A site that mixes helices with loops poses a problem of chemical matching: a binder must cover nonpolar patches while leaving the charges and backbone groups between them with partners. Here the target is a poly-gamma-glutamate biosynthesis protein from Eubacteriales, possibly a single domain of it, and the binder is a nanobody. All structures and binding effects described are computed, not measured.

Target: MNEELRKIILEDKEYYYGKGLKRVYRIITHNPLYQRGRYIIVARKAGYYSLNSDSIIHKLLCFHYTRKKNILGEKLGIELGPSVFGRRIKIYHNNIVVNGGAIIGDDCELYGDNCIGNKGSSSASLEAPILGNGVSLGVGAKVIGKIKIADNVKVSSCSLVNKNIDEKGSLYGGVPAKLIKNCNR

Starting nanobody: QVQLQESGGGLVQAGGSLRLSCAASGRTSSLKTVGWFRQAPGKEREFVAAVLIEYDETYYADSVKGRFTISRDNAKNTVFLQMNSLKPEDTAVYYCAGSNGNGFGESSYYYKYWGKGTQVTVSS

The two are predicted to dock like this:
């Protein structure tokens, strides 16, 4: 397994699994944060072996992790497509659907009940959103279509983003989403 | 299945420019992302720039943003890295990398195909 992927998975384990007795407690109690961490790690492995399936062993691993991803995803209501998503993704709550053609940068936060998908009128890869680094989607926020969201944009709860957001760090909200606040760092 | 070959490296004075090329051959129709990485002696390989072929979207590491430009020539299956305002800190072996997927391209594990690298040396 690739060394960089191992480091990325370690970051996920530190956040989702915790350490020592906390980890044991999360395992025994079937903790939702732990279960989302399991899903994220399996999804990363499934994506990796999907892109690196030249050998029979790698094809079997691709099948194994894809199956495991689907089983866990059904239980959590989480569907991350076969696309590669960035480091340190934070999924705070369940019910997430991400189209396989979508791109999600590093340090993104999904608060739950999110959809990142195409319009359903053409191939998924040409009509799926691109999210920059550090993008935050509030509970129930949806991002739909061939659009790009700049780094560090925050999308308010229950909002629909269907147009590009070019200004880094801005706050958008509503249906359809409109600028609420420019970068206020 | 896809072979990548870098060219254009060399020695240049600080403030100067170089243009790297990455020629792709083989089953290039499956190639969806092309990126540039670099590795300085004693350091880990780091992301430089990438282009998503289907989206025609480009991404740059913060350390090179504004100085480097990635572009492509579809007719020749060639991707370029124009490096301007070079600094001694840019000295590294530069690698071209390719992926069959459209995902975010900063992580090296994402890339299946790798060139052998080309040396870029920036003297002070």
């Amino acid at each position: 397994m690739n060394e960089e992927l191992r480091k990325i998975i370690l970051e996920d384990k530190e956040y989702y699994y915790g350490k020592g007795l906390k980890r044991v407690y999360r395992i025994i109690t079937h903790n939702p944060l732990y279960q989302r961490g399991r899903y994220i790690i399996v999804a990363r492995k499934a994506g990796y072996y999907s892109l690196n399936s030249d050998s029979i062993i790698h094809k079997l691993l691709c099948f194994h992790y894809t199956r495991k991803k689907n089983i866990l995803g059904e239980k959590l209501g989480i569907e991350l497509g076969p696309s590669v998503f960035g480091r340190r993704i934070k999924i705070y709550h369940n019910n997430i659907v991400v189209n396989g053609g979508a791109i999600i940068g590093d340090d993104c936060e999904l608060y739950g009940d999110n959809c990142i998908g195409n319009k359903g009128s053409s191939s998924a890869s040409l009509e799926a959103p691109i999210l920059g680094n550090g993008v935050s989607l509030g509970v129930g926020a949806k991002v739909i279509g061939k659009i790009k969201i700049a780094d560090n944009v925050k999308v308010s709860s229950c909002s629909l983003v269907n147009k590009n957001i070019d200004e880094k760090g801005s706050l958008y909200g509503g249906v359809p989403a409109k600028l609420i606040k420019n970068c206020n760092r | 299945q896809v072979q990548l070959q870098e060219s254009g490296g060399g020695l240049v004075q600080a403030g100067g420019s170089l243009r790297l090329s990455c020629a792709a051959s083989g089953r290039t129709s499956s190639l969806k992302t092309v990126g540039w990485f670099r590795q300085a002696p004693g350091k880990e390989r780091e992301f430089v720039a990438a282009v998503l072929i289907e989206y025609d979207e480009t991404y740059y590491a913060d350390s090179v943003k504004g100085r480097f430009t990635i572009s492509r020539d579809n007719a020749k299956n060639t991707v370029f890295l124009q490096m301007n305002s070079l600094k001694p800190e840019d000295t590294a072996v530069y690698y071209c990398a390719g992926s069959n997927g459209n995902g975010f391209g900063e992580s090296s594990y994402y890339y299946k195909y790798w060139g052998k690298g080309t040396q870029v040396t920036v003297s002070s």

Numbering is sequential along each chain rather than by antibody convention. At the outset, the binder's CDR2 meets the target's loops around I103, I130 and K148, while CDR3 reaches from I103 to the helices bearing E4 and Y48.

## Trial 1: N102L

The N102L variant looks, in prediction, like a worse binder than the running best. This CDR3 position only grazes the target with either side chain, so leucine finds little to bury. Meanwhile the binder's Y109 and Y110 lose their packing on the target's Y48 and L51, respectively, which may account for the cost. The change is dropped.

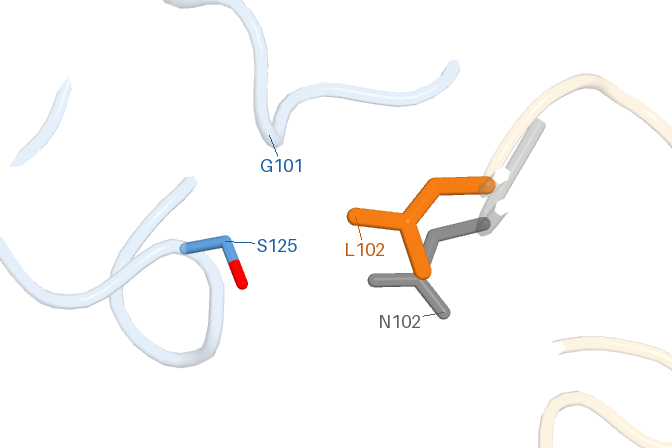
N102L near target G101 and S125, with the old side chain gray, the new one orange and target residues blue. Throughout, dashed lines are the polar contacts of just the one model drawn; the description keeps to bonds found in a majority of the models.

## Trial 2: F104Q and K112I

With F104Q and K112I in CDR3, the variant is predicted to bind about as well as the running best. Glutamine keeps phenylalanine's contact with target G105 but loses I103. Isoleucine trades a salt bridge with target D54 for packing on L51. Gains and losses may cancel, and neither change is kept.

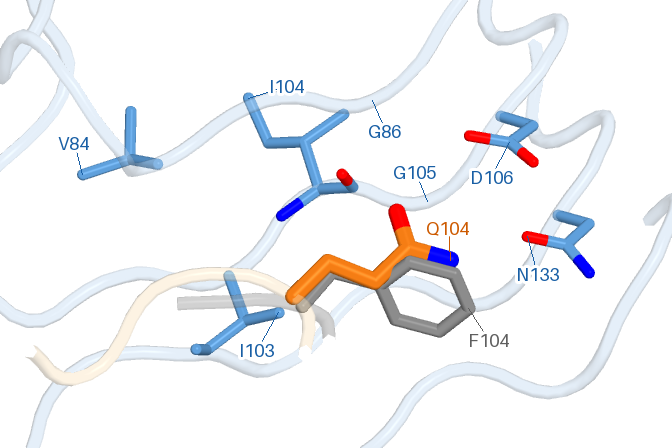
F104Q near target V84, G86, I103, G105 and D106.

## Trial 3: S108H

Once S108H is present, the binder's hold is expected to loosen. The CDR3 serine hydrogen-bonds to target E4 through both backbone and side chain. The histidine variant yields no reliable bound structure, so a poor fit of the ring is only a guess. Serine stays.

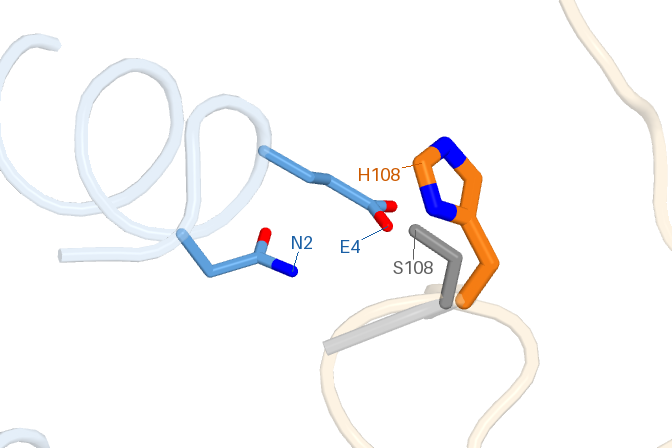
S108H beside target N2 and E4.

## Trial 4: Y55M and Y109F

Y55M with Y109F gives a large loss of predicted affinity. In CDR2, Y55 hydrogen-bonds to the target backbone at G101, S125 and A128, which methionine is ill equipped to do. In CDR3, Y109 packs on target N2, L5, I8 and Y48, and phenylalanine would keep that ring. The variant cannot be placed with confidence, the two effects cannot be separated, and both changes are discarded.

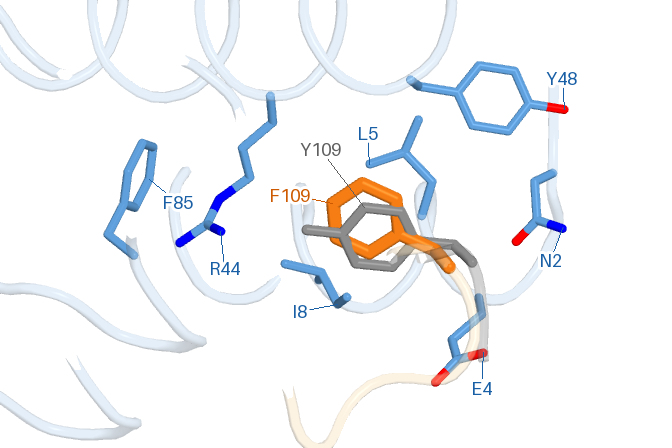
Y109F among target N2, E4, L5, I8 and Y48.

## Trial 5: E57W and K112E

The E57W and K112E variant looks like a far worse binder in the model. It removes two salt bridges, from binder E57 to target K148 and from binder K112 to target D54. No dependable complex emerges, but a bulky indole or a new acid facing D54 could be responsible. Neither is retained.

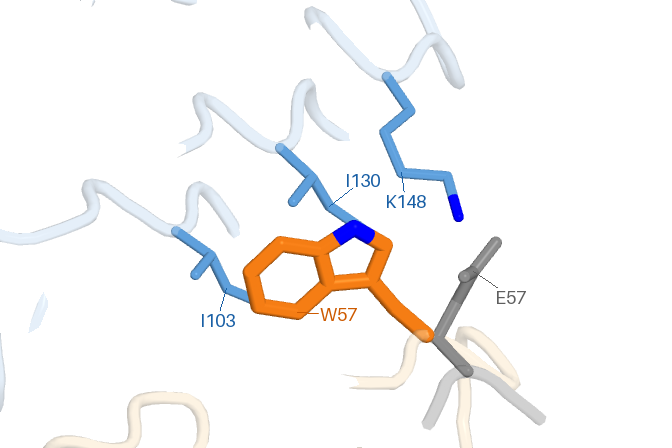
E57W near target I103, I130 and K148.

## Trial 6: G105P

With G105P, the nanobody is predicted to bind the target far better. The CDR3 glycine has no lasting contact, and proline merely brushes target I103. Its neighbours gain more: binder N102 and F104 form backbone-to-backbone hydrogen bonds with target V84, and F104 packs on F85, although binder E54 leaves target L126. Proline restricts backbone rotation, so it probably sets the loop in a shape suited to this pairing. This becomes the running best.

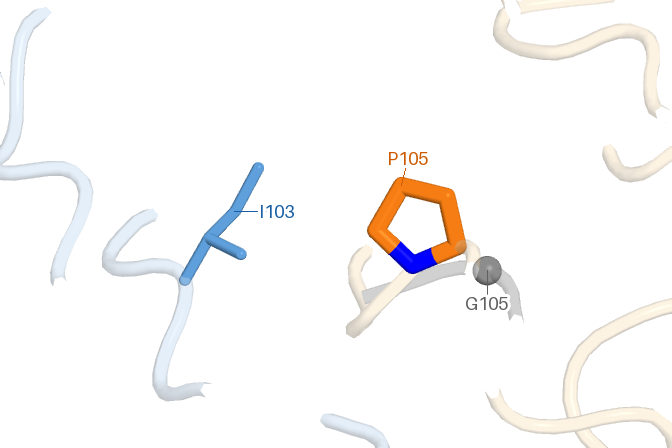
G105P beside target I103.

## Trial 7: K32Y and Y110S

With K32Y and Y110S in place, the modelled hold loosens. Position 32, in CDR1, makes no steady contact either way. In CDR3, Y110 packs on target V84, whereas serine only skims L51, and binder N102 loses its backbone bond to V84. Losing the ring is the likelier cause, despite some added CDR2 packing. Both changes are dropped.

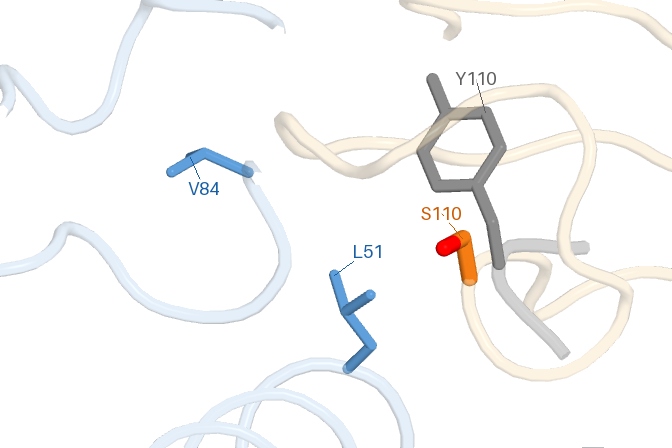
Y110S near target L51 and V84.

## Trial 8: Y55R and E57T

Y55R with E57T brings a gain in predicted affinity. In the running best, Y55 only packs on target K146. Arginine keeps that contact, lays its long chain against L126 and I130, and hydrogen-bonds to the backbone of A128. Threonine replaces the salt bridge to target K148 with a hydrogen bond and packing, and binder E54 returns to L126. Closer coverage of these loops plausibly outweighs the lost ion pair. Both changes carry forward.

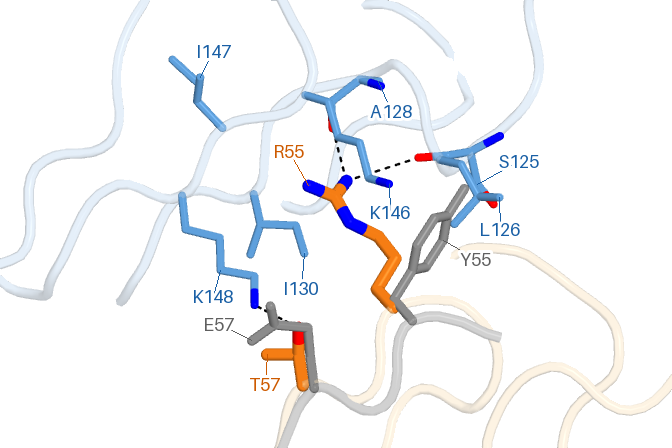
Y55R and E57T among target L126, A128, I130, K146 and K148.

## Trial 9: F104Q and Y109F

The F104Q and Y109F variant looks like a far worse binder by computation. F104 now spans target F85, G86 and I103 through D106. Glutamine hydrogen-bonds to the backbone of S83 and F85 but abandons the second stretch, and both CDR3 backbone bonds to V84 disappear. Binder F109 also loses target Y48 and V84. F104Q may cost more than in trial 2 because the ring now does more, though it is not tested alone. Neither change is kept.

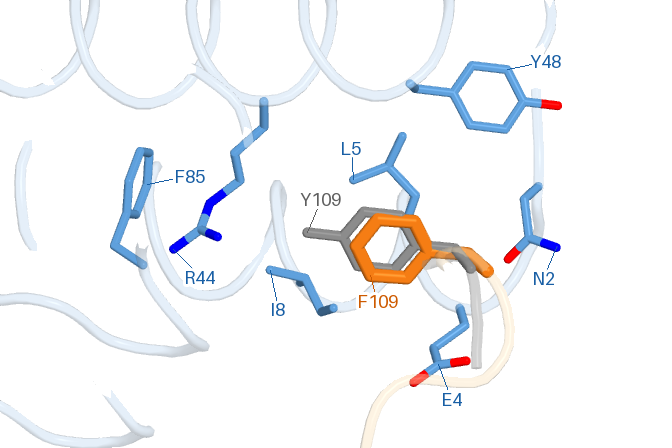
Y109F with target N2, E4, L5, I8, Y48 and F85.

## Trial 10: E54F and G101Y

With E54F and G101Y, the nanobody is predicted to bind worse. In CDR2, phenylalanine packs on target L126, as glutamate already does. In CDR3, tyrosine packs on target L51, which glycine scarcely reaches. However, both backbone bonds to target V84 go, replaced by one from binder F104 to S83, and F104 leaves I103. The added bulk may displace the loop. The pair is discarded.

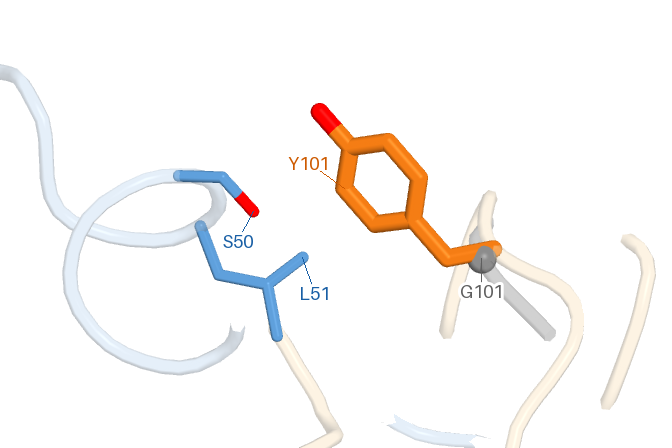
Binder G101Y beside target S50 and L51.

## Trial 11: F104Y and S107F

When F104Y and S107F are present, the hold is expected to tighten. Tyrosine keeps much of the old ring's packing and adds hydrogen bonds to target R87 and D106. F107 packs on target I8, G86 and R87, where serine had only glancing contacts with E4 and V84. The binder shifts: backbone pairing moves from target V84 to S83, and binder E106 gains a salt bridge with R87. Either change could drive the gain, and together they form the new running best.

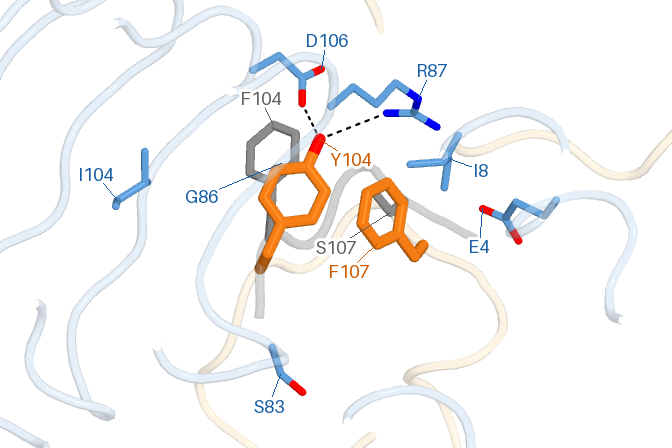
F104Y and S107F among target I8, S83, G86, R87 and D106.

## Trial 12: G103V

G103V leaves predicted affinity about level. The CDR3 glycine lightly touches target S83 and I103, and valine packs on S83 alone. A small polar partner probably offers little hydrophobic reward. Glycine stays.

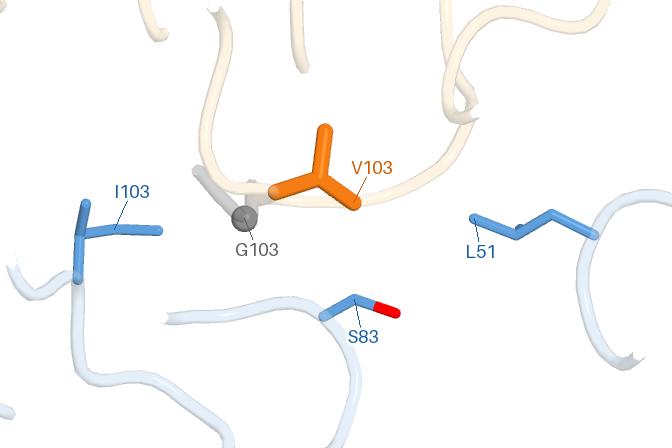
Binder G103V near target L51, S83 and I103.

## Trial 13: S108Q and Y110R

The S108Q and Y110R variant looks neither better nor worse in the model. Glutamine keeps the backbone bond to target E4 and substitutes packing for serine's side-chain bond, while binder Y109 adds a backbone bond to E4. Arginine loses target S83 but still packs on L51, presumably through its aliphatic stem. The changes are not adopted.

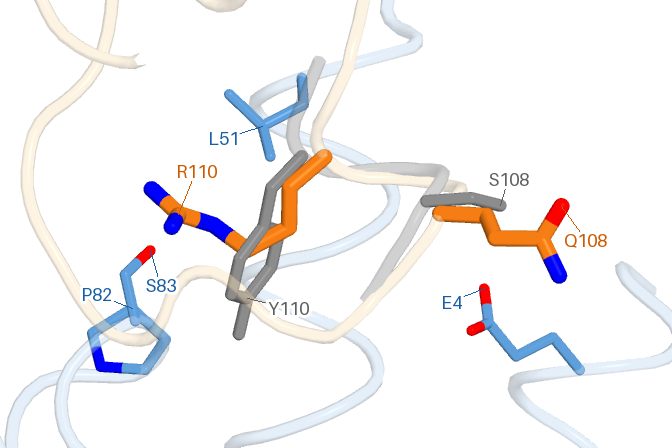
S108Q and Y110R near target E4, L51, P82 and S83.

## Trial 14: G101D and Y109F

With G101D and Y109F, predicted binding is about the same. Aspartate packs on target L51, where glycine has no steady contact. F109 preserves all of tyrosine's packing and adds a backbone bond to target N52, while binder Y104 loses its bond to R87. The hydroxyl at 109 seems dispensable here, hinting that the accompanying changes mattered in trials 4 and 9. The running best stands.

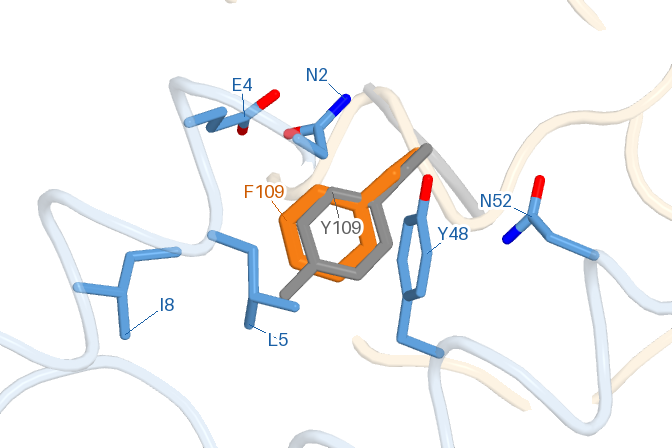
Y109F among target N2, E4, L5, I8, Y48 and N52.

## Trial 15: R55G and T57V

Once R55G and T57V are present, the modelled hold loosens. Glycine forfeits arginine's packing on target L126 and I130 and its bond to the A128 backbone. Valine packs like threonine but cannot hydrogen-bond to target K148. Binder Y104 also trades its bond to R87 for packing on I103 and I104. The lost CDR2 contacts are the likely cause, and both changes are dropped.

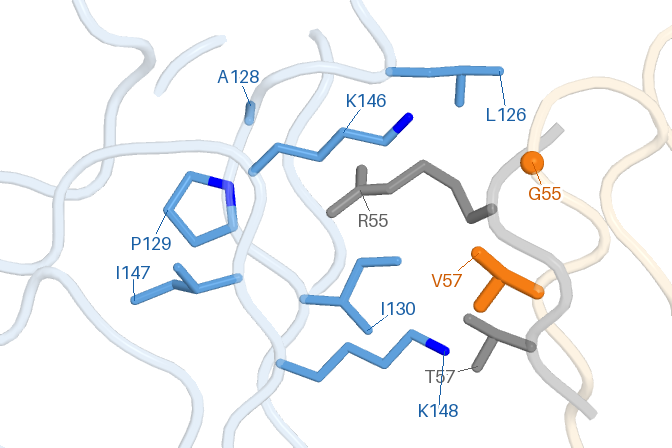
R55G and T57V near target L126, A128, I130 and K148.

## What the target wants

The best design overall comes from trial 11. It carries Y55R, E57T, F104Y, G105P and S107F, and is predicted to bind far better than the start, with a confidently modelled interface.

Final nanobody: QVQLQESGGGLVQAGGSLRLSCAASGRTSSLKTVGWFRQAPGKEREFVAAVLIERDTTYYADSVKGRFTISRDNAKNTVFLQMNSLKPEDTAVYYCAGSNGNGYPEFSYYYKYWGKGTQVTVSS

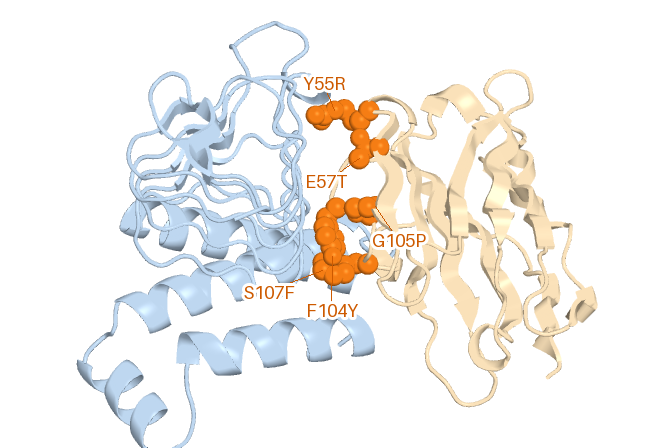
The final complex, with the target pale blue, the binder pale orange and side chains that differ from the start as orange spheres.

The predictions favor a CDR3 shaped to pair with the target backbone around S83 and V84, with proline at binder position 105 the only gain traced to a single change. Around it they favor a hydrogen-bonding aromatic at 104 for target R87 and D106, and rings at 107 and 109 against the helix bearing I8. Serine or glutamine serves at 108, and position 110 appears to need enough length to pack on target L51.

In CDR2, they favor a long hydrogen-bond donor at 55, reaching the target's A128 backbone, paired with threonine at 57 beside K148. They disfavor leucine at 102 and histidine at 108. Less certainly, since these changes came in pairs, they argue against truncating 55 or 110, losing the ring at 104, adding large rings at 54, 57 or 101, and placing an acid at 112.